# Swaps in an antibody Fv against an acyl carrier protein

The target was acyl carrier protein from Algoriphagus: MKGIIKKSKIMISVFREFGIPITGTKKFRQFYSDIPVDKIYVEGILFELECRLGVTLEDSVNEQIHSPLDVIMAFKAKALA

The starting Fv, with VH and VL each numbered sequentially, was: VH: QVQLQESGPGLVKPSETLSLTCTVSGFSVSKAGLHWVRQAPGKGLEWLGVIYGSGGTFYNTPFTSRLTISVDTSKNQFSLKLSSVTAADTAVYYCAREDKDGFDHWGQGTLVTVSS VL: EIVLTQSPDFQSVTPKEKVTITCRASQSIDDLLHWYQQKPDQSPKLLIKHASTLLSGIPSRFSGSGSGTDFTLTINSLEAEDAATYYCQQIFGGQRTFGQGTKLEIK

Predicted complex (target, then binder):
């Protein structure tokens, strides 16, 4: 539980550094449309999270990411494994 | 085997642009954070900035107006340009790879002297 | 801006003694801090990740601790080869800021 709260704060911080608010309903927005960034920008966010959390996402998981919520769920799943 | 090697001129005149290239092998530039760090003689480490192999960059705040980091994926290289240099920019310049565990591989460093 | 302040700047130490180096962050950075060793005329070497986890191949006499603002690198039985400058690095907030360094010399 304490680790999940810390990871959530880290994820919010990284998204903020990349200029993407994810509080409340904003985490449901879709990359590339609602959030007008490209895949390269999203890959940068994922890399920063891997560095901060000390984990690596699999390529198959990366391909399923379409929103900030997807990112949050992917890294929460890595943390609980 | 992961390797990084800095290259570029060792002497740069004041007000000109310092330009360095880091050639990497043993990993794809597209799969890592790629950093420049410098160290003035007798001083500590100073982080300059990062490029993700995808092209996104972050720079240390004092350098945002002078620093450009770029990547050439076809050559497996990334580069640093620092404009309007002064004697204060004399340092050993390192390139480094970041993975999930930190800056795990560094080049050997190259000294750049800014002098007329 | 996150500032890392190391203590001491310099320490002359006797082999086999315990050495403690501190790093203080200007704001909480959780455990998002790494430690590096730099020997004269060499590139830095990553020792400890995320405050307390030793990298593979690093001798067990090295340890790290701390969270929040106060961090410690400990060398439990100093060896002559440990004479080097040690840097902490924060990775919170999008920057990769280093402390000013702590130089260890052997008596």
């Amino acid at each position: 539980m304490k680790g999940i709260i810390k990871k959530s704060k880290i994820m919010i911080s990284v998204f903020r550094e990349f200029g993407i608010p994810i509080t409340g309903t904003k985490k449901f927005r879709q990359f590339y449309s609602d959030i007008p960034v490209d895949k390269i920008y999203v890959e940068g966010i994922l890399f920063e999270l891997e560095c901060r959390l000390g984990v690596t996402l699999e390529d198959s998981v990366n391909e399923q990411i379409h929103s900030p919520l997807d990112v949050i769920m992917a890294f929460k799943a890595k943390a609980l494994a | 085997q992961v390797q990084l090697q800095e290259s570029g001129p060792g002497l740069v005149k004041p007000s000109e642009t310092l330009s360095l290239t880091c050639t990497v092998s043993g990993f794809s530039v597209s799969k890592a954070g790629l950093h420049w760090v410098r160290q003035a003689p007798g001083k500590g480490l100073e982080w300059l900035g990062v490029i993700y192999g995808s092209g996104g960059t972050f720079y240390n705040t004092p350098f945002t107006s002078r620093l450009t980091i770029s990547v050439d994926t076809s050559k497996n290289q990334f580069s640093l340009k620092l404009s309007s240099v002064t004697a204060a920019d004399t340092a050993v310049y390192y390139c480094a790879r970041e993975d999930k565990d930190g800056f795990d591989h560094w080049g050997q460093g190259t000294l750049v002297t800014v002098s007329s | 801006e996150i500032v890392l302040t190391q203590s001491p700047d310099f320490q002359s130490v006797t082999p086999k003694e315990k050495v403690t180096i501190t790093c203080r962050a200007s704001q909480s950075i959780d455990d998002l801090l790494h430690w590096y060793q730099q020997k004269p005329d060499q590139s830095p070497k990553l020792l400890i990740k995320h405050a307390s986890t030793l990298l593979s191949g690093i001798p067990s006499r090295f340890s790290g601790s701390g969270s929040g603002t106060d961090f410690t690198l400990t060398i439990n039985s100093l060896e002559a080869e440990d004479a080097a400058t040690y840097y902490c690095q924060q990775i919170f907030g999008g920057q990769r800021t280093f402390g000013q360094g702590t130089k260890l010399e052997i008596k």

All structures and changes in binding described here were computed, not measured.

## 1. VH F58R

Following VH F58R, predicted binding to the target was greatly enhanced, and this candidate replaced the start as the reference. The CDR-H2 phenylalanine had rested against target Phe18, whereas arginine only grazed Phe18 and Glu48. Those contacts did not explain the gain, though a positive charge may have suited the nearby target glutamates.

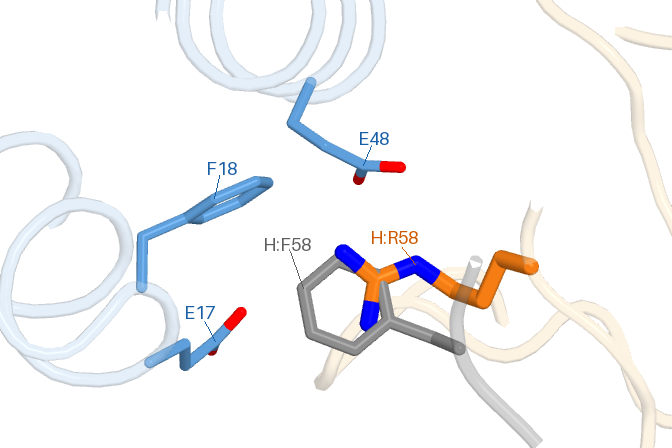
VH F58R, with the old side chain in gray, the new one in orange and target Glu17, Phe18 and Glu48 in blue. Each close-up shows one of several predicted models, with close polar atoms joined by dashes; the text counts only contacts that most of the models share.

## 2. VH G33M

Modelled affinity after VH G33M fell far below that of the reference. The CDR-H1 glycine had just reached target Phe47, and with methionine the Fv could not be placed reliably. A long side chain may have been hard to accommodate with the surrounding loops as they stood.

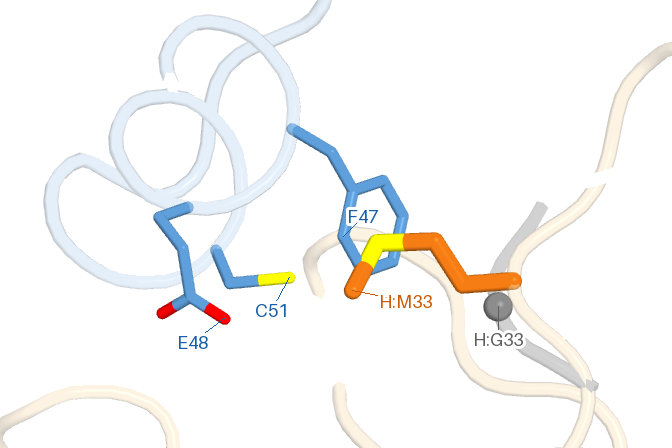
VH G33M overlaid on the reference pose, beside target Phe47, Glu48 and Cys51.

## 3. VH G33R and VL L32H

Within the Fv, VH G33R with VL L32H sharply decreased predicted affinity. VH Gly33 had bordered target Phe47, and VL Leu32 in CDR-L1 had leaned on target Arg52. No dependable complex emerged, so neither swap could be singled out.

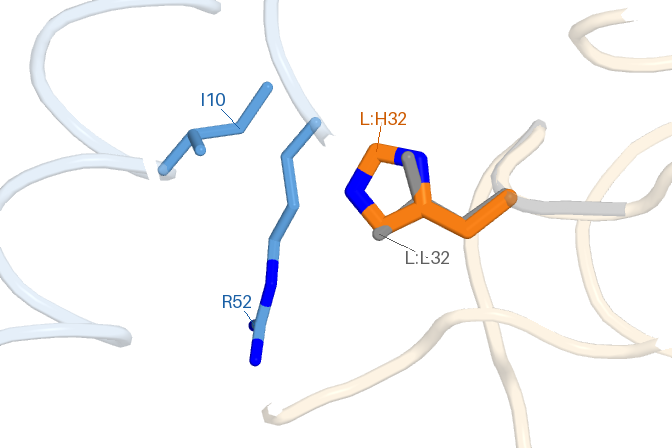
VL L32H overlaid on the reference pose, near target Ile10 and Arg52.

## 4. VH S54N and VL H50W

With VH S54N and VL H50W, computed binding was greatly reduced. In the reference, VH Ser54 in CDR-H2 hydrogen-bonded to target Glu43, and VL His50 in CDR-L2 to the backbone of target Cys51. Larger side chains could have disrupted either bond, but the candidate's position was too uncertain to tell.

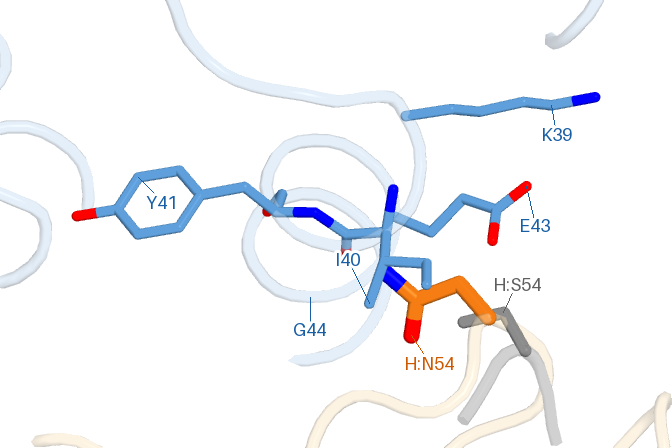
VH S54N on the reference pose, with target Ile40, Glu43 and Gly44.

## 5. VL I91V

Against the reference, expected affinity after VL I91V dropped steeply. The CDR-L3 isoleucine had packed against target Cys51, while valine, one carbon smaller, merely brushed target Arg52. VH Ser54 gained contact with target Ile40, which apparently did not make up for the lost nonpolar packing.

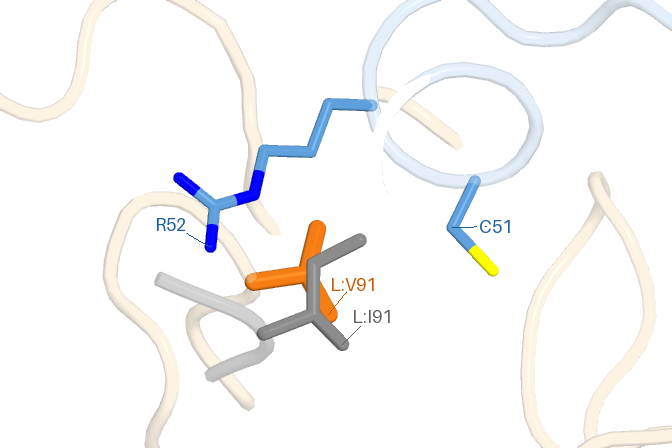
VL I91V beside target Cys51 and Arg52.

## 6. VH E98H and VL G93T

The VH E98H and VL G93T swaps together lowered the Fv's predicted affinity. VH Glu98 in CDR-H3 had lain against target Phe47 and Cys51, and histidine kept only Cys51. VL Thr93 in CDR-L3, like glycine, hardly engaged target Glu17 and Arg52. Gains elsewhere, including a salt bridge from VH Arg58 to target Glu17, did not compensate, and each swap's share remained unknown.

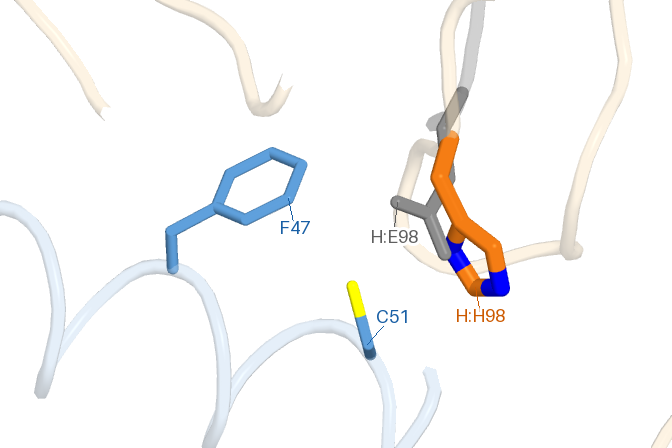
VH E98H beside target Phe47 and Cys51.

## 7. VH K100E

Following VH K100E, modelled binding was much reduced. The CDR-H3 lysine had run along the target loop at Gly54 and Val55, and glutamate left no credible arrangement of the complex. With no salt bridge to break, the loss may have reflected shorter reach or a negative charge near backbone carbonyls.

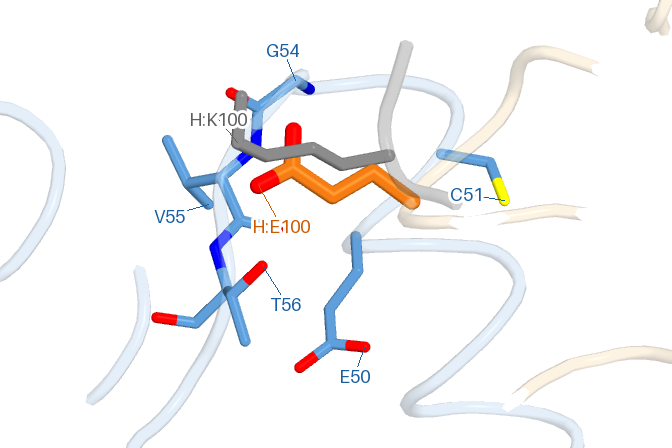
VH K100E on the reference pose, near target Glu50, Gly54 and Val55.

## 8. VL R96S

Predicted affinity after VL R96S was far lower than the reference's. The CDR-L3 arginine had formed a salt bridge with Glu48 on a target helix. Serine had neither the length nor the charge to keep it, which probably explained why the Fv found no well-defined position.

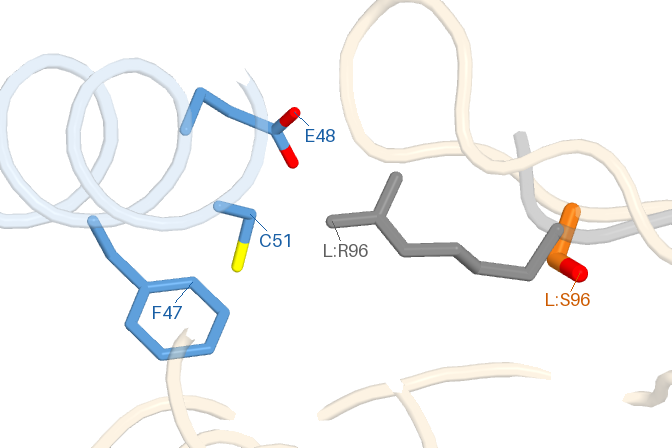
VL R96S on the reference pose, with target Phe47, Glu48 and Cys51.

## 9. VH G56V and VL G93R

Within the Fv, VH G56V plus VL G93R decreased computed affinity. In CDR-H2, VH Gly56 had skimmed target Ile40, and valine instead pressed on target Tyr41. VL Arg93 added only a glancing contact with target Ser13 to those glycine had made. VL Asp30 gained packing against target Lys6, but VH Ser54 lost its hydrogen bond to target Glu43, a possible cause of the decline.

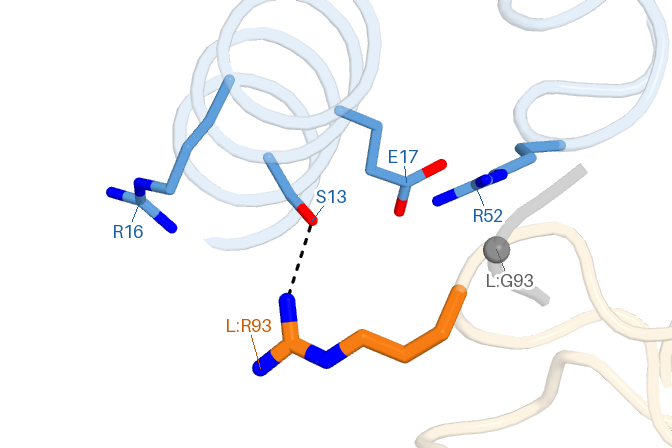
VL G93R near target Ser13, Arg16, Glu17 and Arg52.

## 10. VH K100Q

After VH K100Q, binding was predicted to be reduced. In place of lysine's packing along target Gly54 and Val55, glutamine hydrogen-bonded to target Lys7 and the Lys78 backbone, while its own backbone bonded to that of Gly54. The Fv sat differently on the target, so these bonds were not simply additions to the old interface.

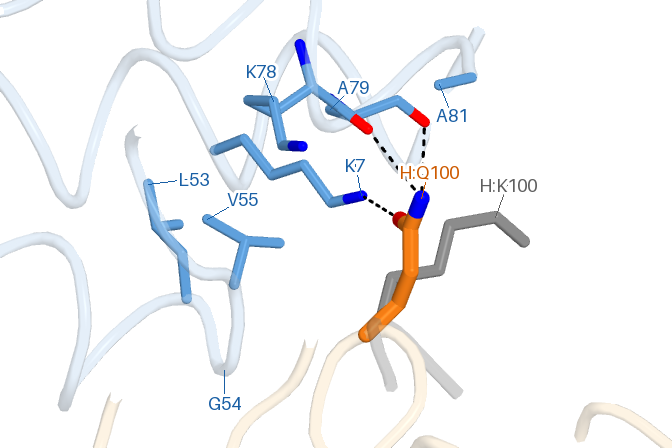
VH K100Q, with the reference laid onto the candidate's pose, near target Lys7, Gly54 and Lys78.

## 11. VH R58Y and VL I91L

Relative to the reference, modelled affinity following VH R58Y and VL I91L decreased greatly. VH Arg58 had lightly touched target Phe18 and Glu48, and VL Ile91 had sat against target Cys51. The new contacts could not be established, leaving both lost charge and altered branching as possible causes.

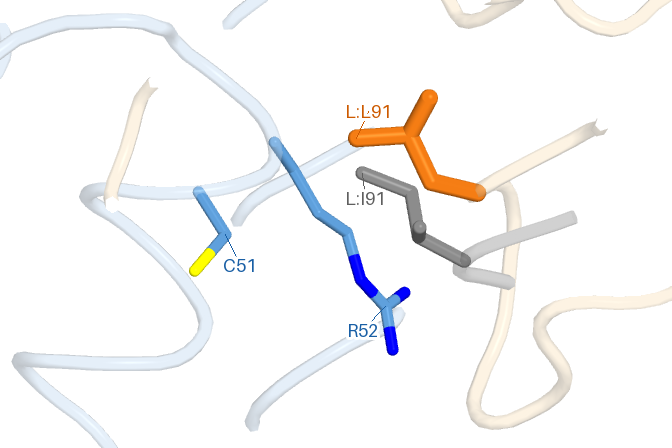
VL I91L beside target Cys51 and Arg52.

## 12. VH G33L and VL R96K

The VH G33L and VL R96K swaps severely weakened predicted affinity, and the complex was again poorly defined. Leucine may have crowded target Phe47, which glycine had scarcely met. Lysine kept the charge but lacked arginine's guanidinium, and may have bridged less well to target Glu48.

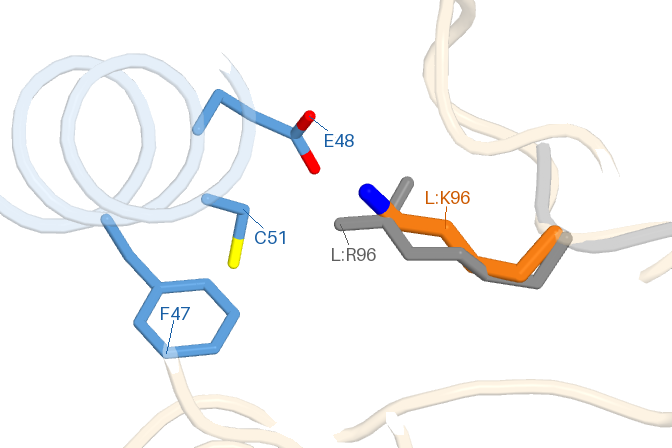
VL R96K on the reference pose, with target Phe47, Glu48 and Cys51.

## 13. VL L32V

Following VL L32V, computed binding was essentially unaltered, and the reference stood. Valine preserved leucine's packing against target Arg52. VH Arg58 gained salt bridges to target Glu17 and Glu48 but approached the like charge of Arg52, while VL Asp31 lost its bridge to target Lys6. These shifts may have roughly cancelled.

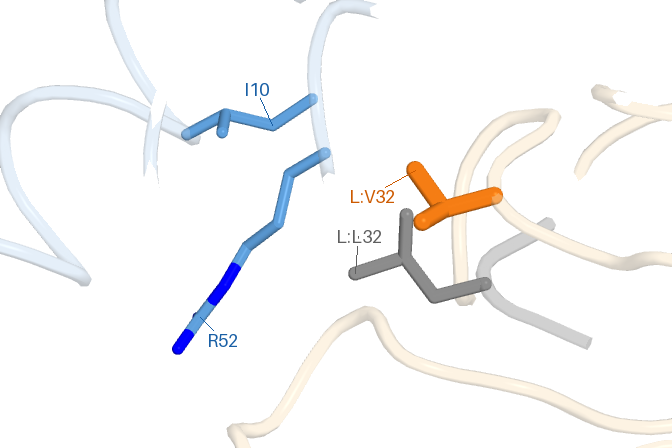
VL L32V beside target Ile10 and Arg52.

## 14. VH G33M and VH D99T

Expected affinity after VH G33M and VH D99T rose above the reference, and both swaps were carried forward. Where glycine had only grazed target Phe47, VH Met33 packed against Phe47 and Glu48, and VH Glu98 gave up its Phe47 contact. VH Tyr52 also reached target Phe18, VL Leu32 reached target Ile10, and VL His50 bonded to the target Arg52 backbone.

G33M alone had fared badly in candidate 2, so D99T made the difference when methionine was present. Yet both aspartate and threonine barely met target Cys51, suggesting an indirect effect, perhaps on the shape of CDR-H3.

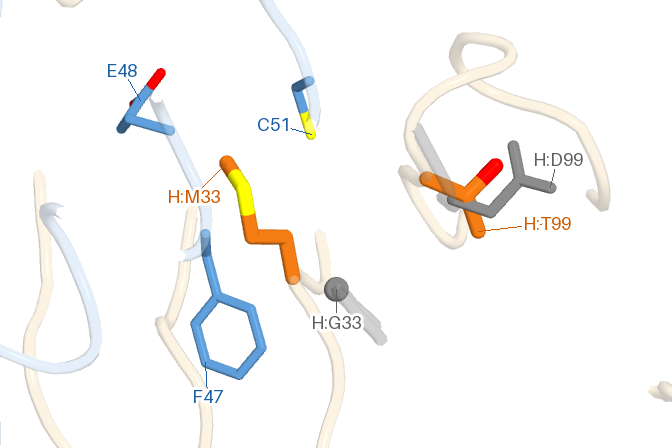
VH G33M and VH D99T with target Phe47, Glu48 and Cys51.

## 15. VL D30W and VL G94I

Within the Fv, VL D30W with VL G94I increased predicted affinity over the new reference, and both were kept. VL Asp30 in CDR-L1 had only skirted target Ile10, whereas tryptophan spread across the helical Lys9, Ile10 and Ser13. In CDR-L3, VL Gly94 had brushed target Glu17 and Arg52, while isoleucine packed against Glu17 and Phe18 and bonded to Glu17 through its own backbone. Broader coverage probably outweighed a lost backbone bond from VL Gly93 to target Arg52, though neither swap was tested alone.

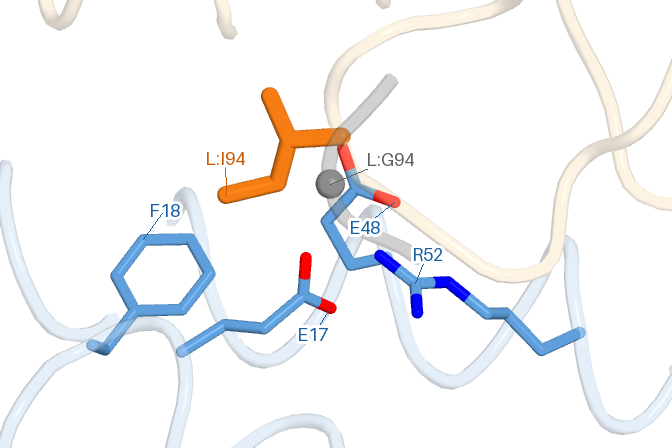
VL G94I with target Glu17, Phe18, Glu48 and Arg52.

## The final design and what the predictions favored

Candidate 15 was the best overall, predicted to bind far better than the start, with a confidently modelled interface. It carried VH G33M, F58R and D99T together with VL D30W and G94I: VH: QVQLQESGPGLVKPSETLSLTCTVSGFSVSKAMLHWVRQAPGKGLEWLGVIYGSGGTRYNTPFTSRLTISVDTSKNQFSLKLSSVTAADTAVYYCARETKDGFDHWGQGTLVTVSS VL: EIVLTQSPDFQSVTPKEKVTITCRASQSIWDLLHWYQQKPDQSPKLLIKHASTLLSGIPSRFSGSGSGTDFTLTINSLEAEDAATYYCQQIFGIQRTFGQGTKLEIK

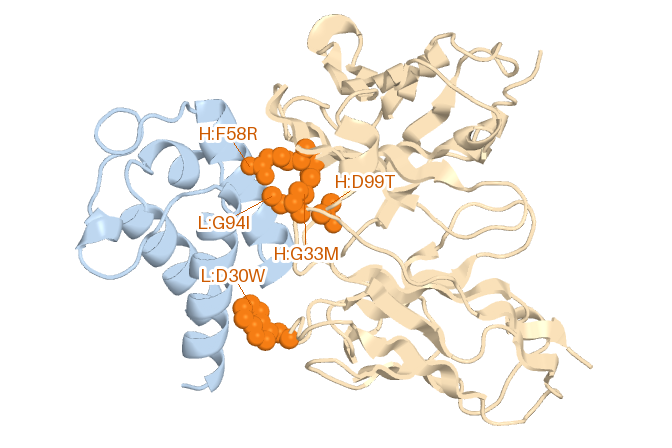
The final complex, with the target in pale blue, the Fv in pale orange and side chains that differ from the start as orange spheres.

The predictions favored close packing on the target helix bearing Phe47, Glu48 and Cys51, supplied by aromatic VH Tyr52, the side chain of VH Glu98, and VH Met33 when accompanied by VH Thr99. Isoleucine was preferred to valine at VL 91, and lysine to glutamate or glutamine at VH 100, beside the target's Gly54 loop. Along the target's Lys9 to Phe18 stretch, the favored set was bulky, hydrophobic VL Trp30 and Ile94 with arginine at VH 58, while VL 32 accepted leucine or valine.

The best model also kept the salt bridge from VL Arg96 to target Glu48, and hydrogen bonds from small, polar VH Ser54 to target Glu43 and from VL His50 to the target Cys51 backbone. The predictions argued against shortening VL 91, removing the arginine at VL 96, reversing the charge at VH 100, or enlarging VH 33 without the accompanying swap at VH 99.